# A minibinder against the helix and loop surface of PtsN

The binder covers a mixed surface on PtsN, the PTS IIA-like nitrogen-regulatory protein of Gammaproteobacteria. Strand residues contribute a histidine and an arginine, loops offer nonpolar side chains and exposed backbone, and helices add leucines interspersed with charges.

Target sequence: MKLAEILSASRVVAGVTVTSKKRALEEMSKLLAKGAGTVTDAEIFTSLTSREKLGSTGLGHGVAIPHGRMSGVENSIGALIRLKHPVDYDAHDGQTVDLLFGLVVPQQATETHLKHLAAIAELFSDEAFCKQARAAADDAALYALVTSRS

Starting binder, 67 residues: SRERDEAIDAIEAEIIRLAAKGHSPETIRRFLRAALRHARRRGMRGYVEAIEPFRRVLEEVEREFGQ

Backbone model:
């Protein structure tokens, strides 16, 4: 599974400043909306926050994978944010989050959705990879790193 | 179905929780196997349909990356 299939350079940002989980999810929704056709960032934000209510999407060690299934989305859409300052995310390991990989998929995409989540989770569970992602110089470097490794 | 979608979301949330708490892939696989056995014994078809894709994906990832 290649993450390049769901990312574009315009949806990877290496230095976002926000002060809360809510603001981080709002920024993620704006990025994801760039690939979503007529689906708005507000609709995406609702989907991401609805999923968070079932339990934090914090994967641990400063990484979160906010995600949702949506009608109106034809293909899986990914986005990546590195925050300048980590935020509280209610992660189950009690750590703040500075790396967020967002994912929205078509409402009825079950197995493809799980494959994308598994690939994202595996990549970002690699501590050496996360160190490289945190050290990437800019958006382009971060994008190249993620799409070369998947 | 709505029941299957809710089961998928619940299982996925539990997998993320276990991973974030530091549980091993082996522990997560045991959780899925136990959940599948329970759902089958209880006739919970929505849960069986939800759990099987997770098992398949985890087996595929494990084979590819060599657990």
């Amino acid at each position: 599974m290649k993450l390049a299939e769901i990312l574009s350079a315009s949806r990877v940002v290496a230095g976002v400043t926000v002060t809360s989980k809510k603001r981080a999810l709002e920024e993620m929704s704006k990025l994801l909306a760039k690939g979503a056709g007529t689906v708005t960032d507000a609709e995406i934000f609702t989907s991401l926050t609805s999923r968070e209510k079932l339990g934090s999407t914090g994967l641990g060690h400063g990484v979160a994978i906010p995600h949702g299934r949506m009608s109106g989305v034809e293909n899986s859409i990914g986005a990546l944010i590195r925050l300048k300052h980590p935020v509280d995310y209610d992660a189950h390991d009690g750590q703040t989050v500075d790396l967020l990989f967002g994912l929205v998929v078509p409402q009825q995409a079950t197995e493809t959705h799980l494959k994308h989540l598994a690939a994202i989770a595996e990549l970002f569970s690699d501590e050496a990879f996360c160190k490289q992602a945190r050290a990437a110089a800019d958006d382009a470097a971060l994008y190249a790193l993620v799409t070369s490794r998947s | 179905s709505r029941e299957r979608d809710e089961a998928i979301d619940a299982i996925e949330a539990e997998i993320i929780r276990l991973a974030a708490k530091g549980h091993s892939p082996e522990t997560i696989r045991r959780f899925l196997r136990a959940a599948l056995r329970h759902a089958r014994r209880r006739g919970m078809r929505g849960y069986v349909e939800a759990i099987e894709p997770f098992r398949r994906v985890l087996e595929e990832v494990e084979r590819e990356f060599g657990q």

The minibinder engages through its first and third helices. Helix 1 runs from target R69, past H67, to the loops bearing L59 and H92, while helix 3 lies along the target helix carrying E111, L114 and K115. All structures and binding effects here are computed, and only experiments could confirm them. Each mutant is made from the best design so far, the baseline, and compared with it. Edits always refer to the binder.

## Across helices 1 and 3

D5E+E12T+E60A is predicted to weaken binding greatly. In the baseline, binder D5 makes a backbone hydrogen bond with target R69, E12 pairs with target R51 and hydrogen-bonds to H67, and E60 pairs with target K115. Threonine and alanine lack the charge and reach of glutamate, a plausible cause, but the mutant has no reliable docked model and the edits cannot be separated.

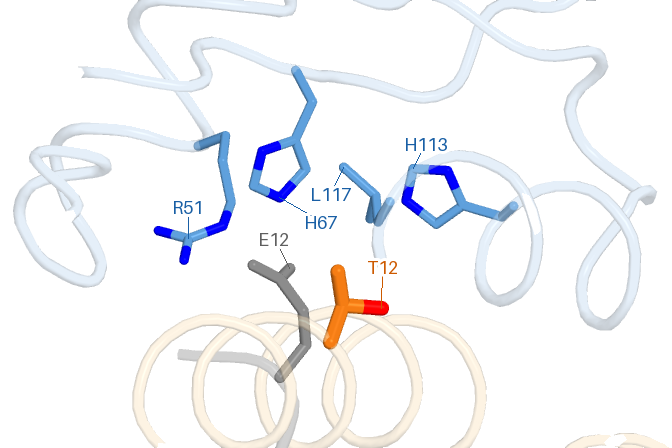
E12T beside target R51, H67, H113 and L117, with the old side chain gray, the new one orange and target residues blue. Dashes in these pictures mark polar contacts in a single prediction; the description keeps to bonds found in a majority of the models.

With A19I+R56P+V61F, predicted affinity is much lower. Binder A19 only grazes target L59, as V61 does target A118 and E122, whereas R56 forms a salt bridge with target E111. Proline removes that charge and may distort helix 3, and the bulkier side chains may crowd their sites. The binding mode is too uncertain to tell.

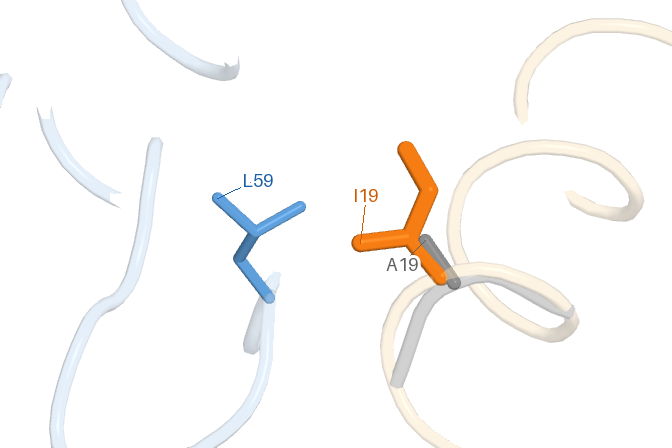
A19I near target L59, with the mutant superimposed on the baseline pose.

K21R+F65L is predicted to be strongly deleterious. Binder K21 rests against target H92, and F65 against target E122. Both edits preserve the general character of the side chain, yet the mutant cannot be placed with confidence, which these contacts do not explain.

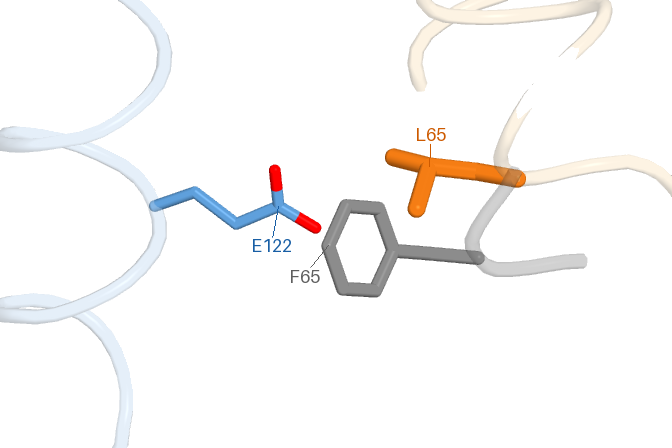
F65L shown with target E122.

For I16F+K21R, predicted binding is improved, and this becomes the baseline. Binder I16 contacts target T57 and I65; phenylalanine keeps these and extends to G58, L59 and H67. Binder R21 lies against target H92 as the lysine did, while F65 loses its contact with target E122. The ring probably fills the space between loop and strand more completely, although it is not tested alone.

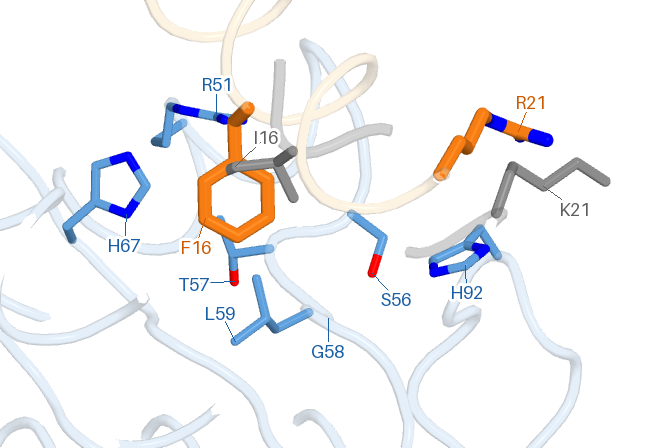
I16F and K21R among target R51, S56, T57, G58, L59, H67 and H92.

V61I increases predicted affinity and is carried forward. The valine in helix 3 sits against target A118, and the isoleucine, though larger, only brushes it, so the contacts do not account for the gain. Better helix propensity or packing within the binder is possible.

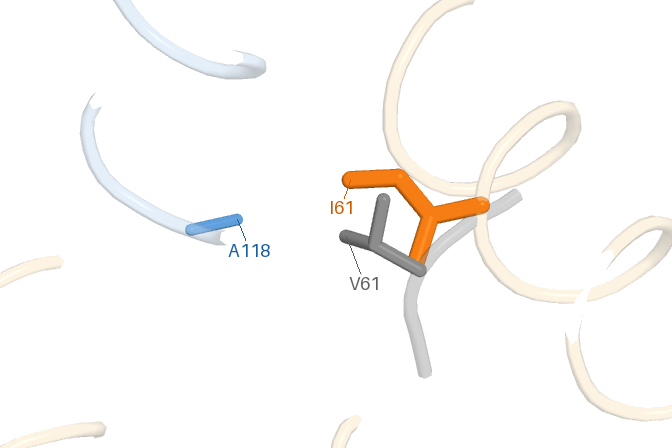
V61I next to target A118.

A20G sharply reduces predicted binding. Toward the end of helix 1, A20 nestles against target L59 and makes a backbone hydrogen bond with H92. Glycine hardly engages either, and binder F16 loses target G58 and L59. Removing the methyl group and loosening the helix seems to unsettle the neighbouring packing, despite some new contacts elsewhere.

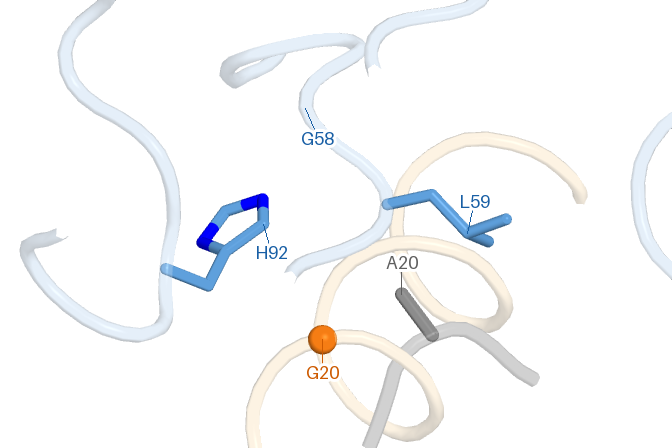
A20G with target G58, L59 and H92.

R21K+I61K+F65Q is predicted to be roughly neutral, so the baseline stays. Binder K21 still meets target H92. K61 gains a salt bridge to target E122, while Q65 gives up the contact that F65 makes with E122 in this baseline. The changes may offset each other, or this edge may contribute little.

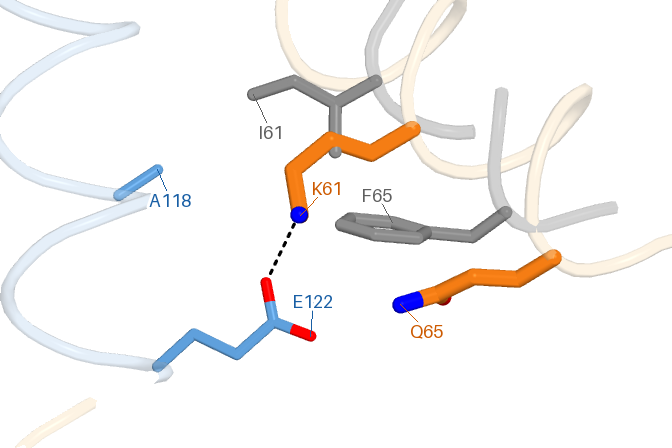
I61K and F65Q beside target A118 and E122.

## Around target R69

Predicted affinity decreases steeply with D9Q. The aspartate in helix 1 forms a salt bridge with target R69, whereas the neutral glutamine leans on target L54. Binder D5 also loses its backbone hydrogen bond with R69, and I8 its packing there. This single edit suggests that the charge helps hold the arginine where its other partners can use it.

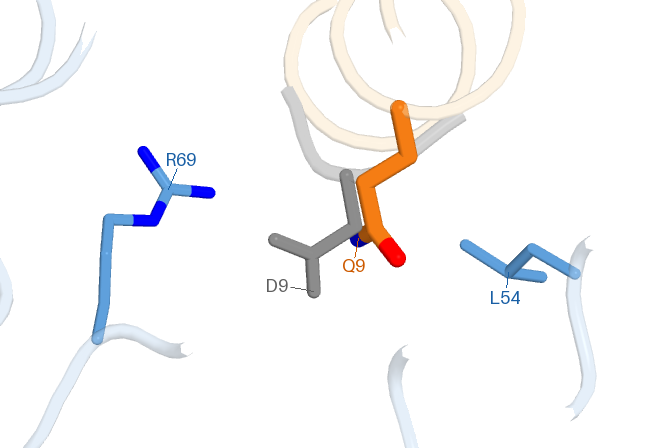
D9Q with target L54 and R69.

I8K+P53A+E60L gives far lower predicted affinity. Binder I8 lies against target R69, P53 against target T110 and E111, and E60 pairs with target K115. No dependable complex emerges, but a lysine beside R69 could be repelled, alanine offers less packing surface, and leucine cannot replace a salt bridge.

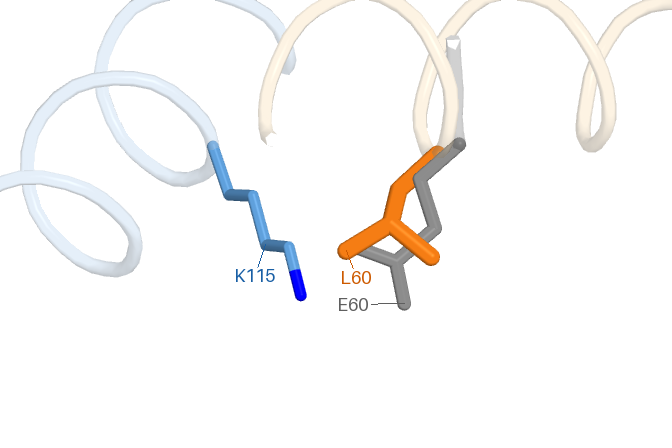
E60L near target K115, with the mutant overlaid on the baseline pose.

D9Y is predicted to weaken binding severely. Tyrosine spreads over target R51, L54 and R69 and hydrogen-bonds to the R69 backbone, but the salt bridge is gone. As with glutamine, the binder's D5 backbone hydrogen bond and I8 packing at R69 disappear. Extra contact area apparently cannot substitute for the carboxylate.

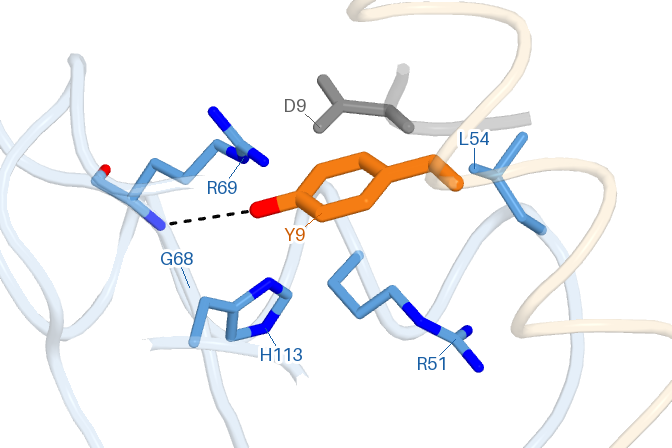
D9Y among target R51, L54, G68, R69 and H113.

For D5G+R21P, predicted binding is greatly reduced. Baseline D5 holds target R69 by both a salt bridge and a backbone hydrogen bond, and R21 touches target H92. Glycine removes the charge, and both new residues tend to destabilize helices. Either could matter, as the mutant has no trustworthy placement.

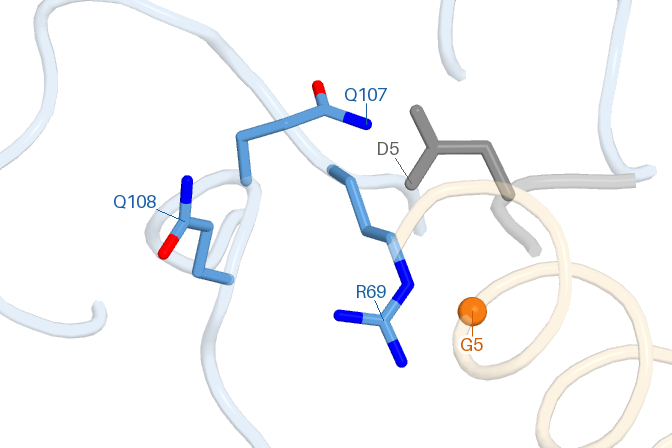
D5G with target R69, Q107 and Q108.

D5H+A10Q is predicted to be highly deleterious. Histidine only skims target R69, Q107 and Q108, losing the aspartate's polar bonds, while binder position 10 remains marginal to target L54. Farther along, A20 loses its hydrogen bond with target H92. The change at position 5 is the likelier cause, though it is not isolated.

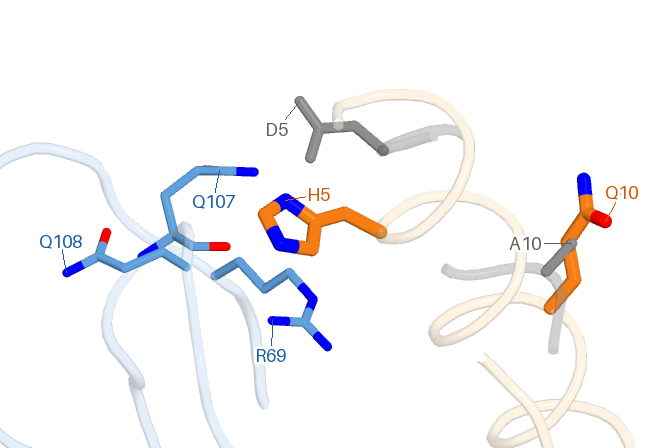
D5H and A10Q shown with target R69, Q107 and Q108.

R4F+E12T lowers predicted affinity by a wide margin. Binder R4 scarcely reaches target Q108, but E12 bonds with target R51 and H67 and lies against L117. This mutant, like the earlier one containing T12, has no well-defined binding mode. That points to a need for the long acidic side chain, although other edits accompany it each time.

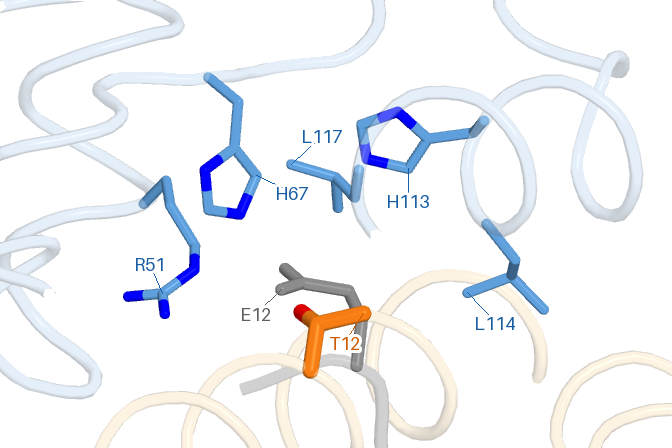
E12T amid target R51, H67, H113, L114 and L117.

## The rim and the polar contacts of helix 1

A10I+A19V+R45E is predicted to be beneficial and becomes the baseline. Isoleucine at position 10 just grazes target L54, as alanine did, and binder positions 19 and 45 make no lasting target contact before or after. The interface offers no explanation; effects on the binder's own packing or net charge are conceivable.

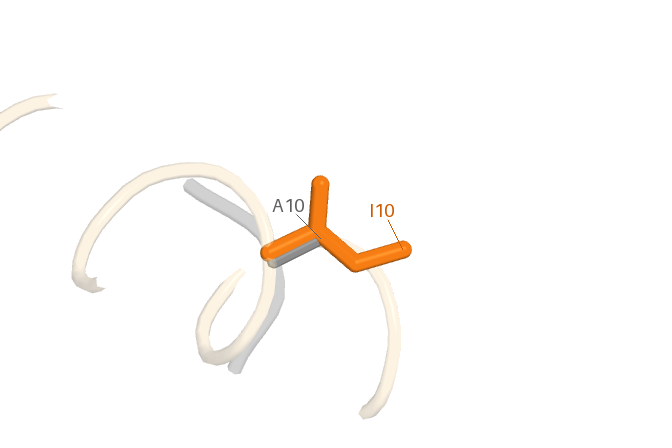
A10I, with no target residue close enough to be drawn.

With D5E+I51E, predicted affinity is far lower. Binder E5 keeps the bonds to target R69 and adds a hydrogen bond to Q107, while position 51 in helix 3 stays off the target. However, binder E12 loses its hold on target R51 and H67 and hydrogen-bonds to H113 instead. The longer acid may shift helix 1, or a charge in place of I51 may disturb the fold.

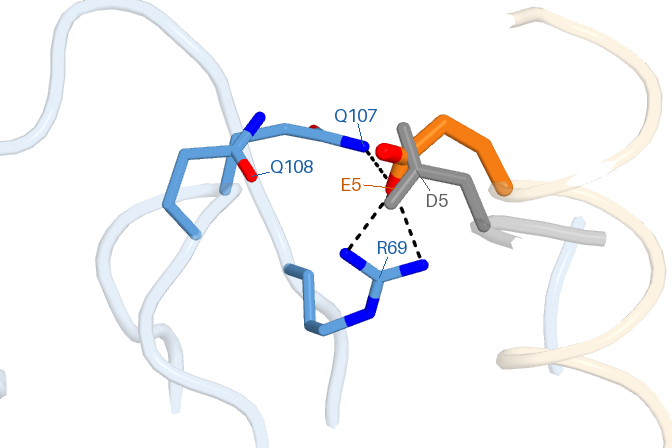
D5E beside target R69, Q107 and Q108.

I10A+V19A+P53L reduces predicted binding. Leucine at position 53 trades proline's contact with target T110 for E111 and L114, and target R69 loses its backbone hydrogen bond with binder D5 and its packing with I8. Because the other edits undo part of the previous accepted change, the leucine cannot be singled out.

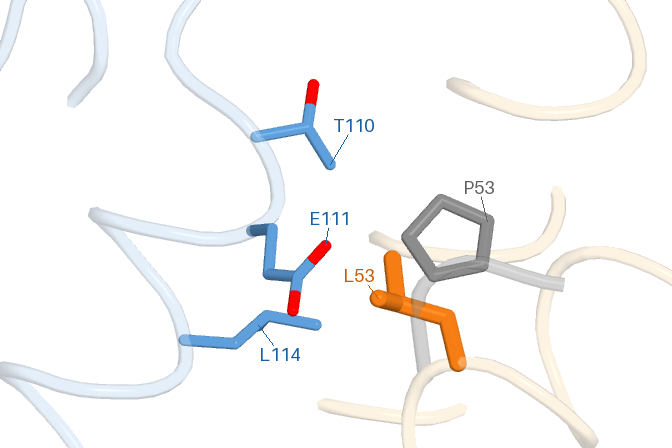
P53L with target T110, E111 and L114.

R17I+R21E leaves predicted binding essentially unchanged and is not carried forward. Binder R17 hydrogen-bonds to the backbone of target L54, and R21 rests on target H92; neither replacement keeps a persistent contact. These interactions appear dispensable, perhaps because flexible arginines at a rim gain little by leaving water.

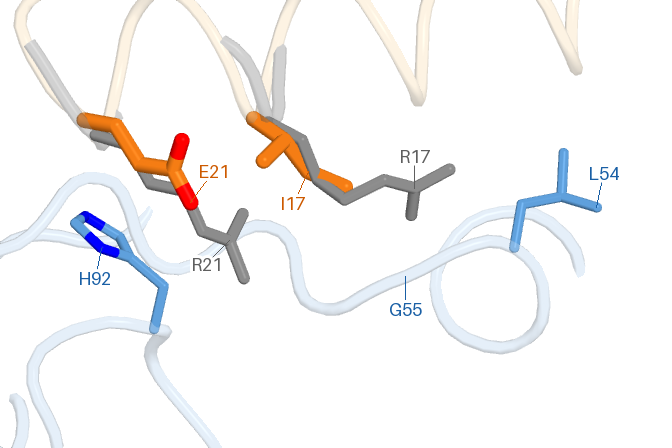
R17I and R21E near target L54, G55 and H92.

D5Q is predicted to weaken binding. Glutamine makes only glancing contact with target R69 and Q107, losing the salt bridge and backbone hydrogen bond. Binder E12 switches its salt bridge from target R51 to R69, which suggests that the acids of helix 1 work as a coupled network.

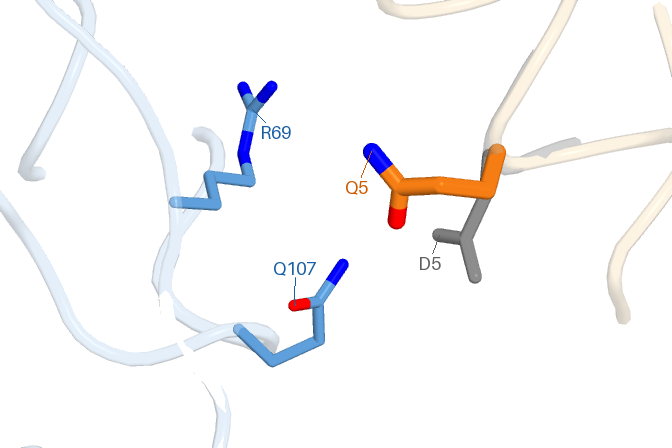
D5Q with target R69 and Q107.

## The whole interface

The best design combines A10I+I16F+A19V+K21R+R45E+V61I. Its predicted affinity is much higher than that of the starting binder, and its interface is modelled with confidence.

Final sequence: SRERDEAIDIIEAEIFRLVARGHSPETIRRFLRAALRHARRRGMEGYVEAIEPFRRVLEEIEREFGQ

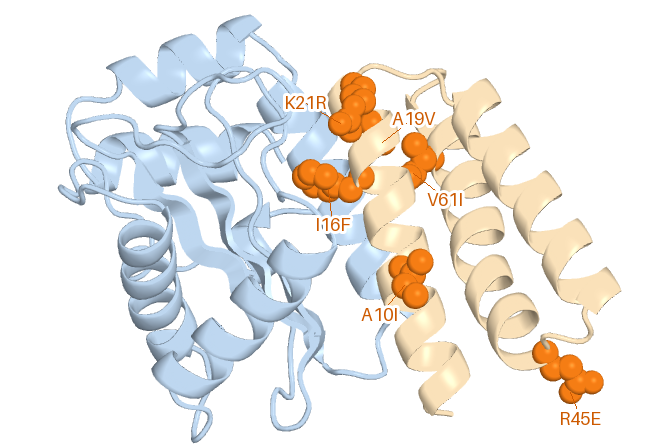
The final complex, with the target pale blue, the binder pale orange and side chains that differ from the start as orange spheres.

The predictions favor an acidic face on binder helix 1: aspartates at 5 and 9 for target R69, and glutamate at 12 for target R51 and H67. Single edits support the aspartates, while the case for E12 rests on combined edits. Nonpolar residues complete that face, with I8 against target R69 and T110, A13 against L54, an aromatic ring at 16 spanning the T57 to L59 loop, I65 and H67, and alanine at 20 beside L59.

On helix 3, the favored design places hydrophobic F54 and V57 over target L114, flanked by R56 and E60 opposite target E111 and K115, though none of these is tested alone. Isoleucine is preferred to valine at 61, and binder positions 17 and 21 appear more tolerant.

The predictions argue against neutralizing the acids facing target R69, even for a larger contact area, and against glycine at binder position 20. Less directly, they also discourage shortening E12, adding prolines within the helices, and putting charges in place of binder I8 or I51.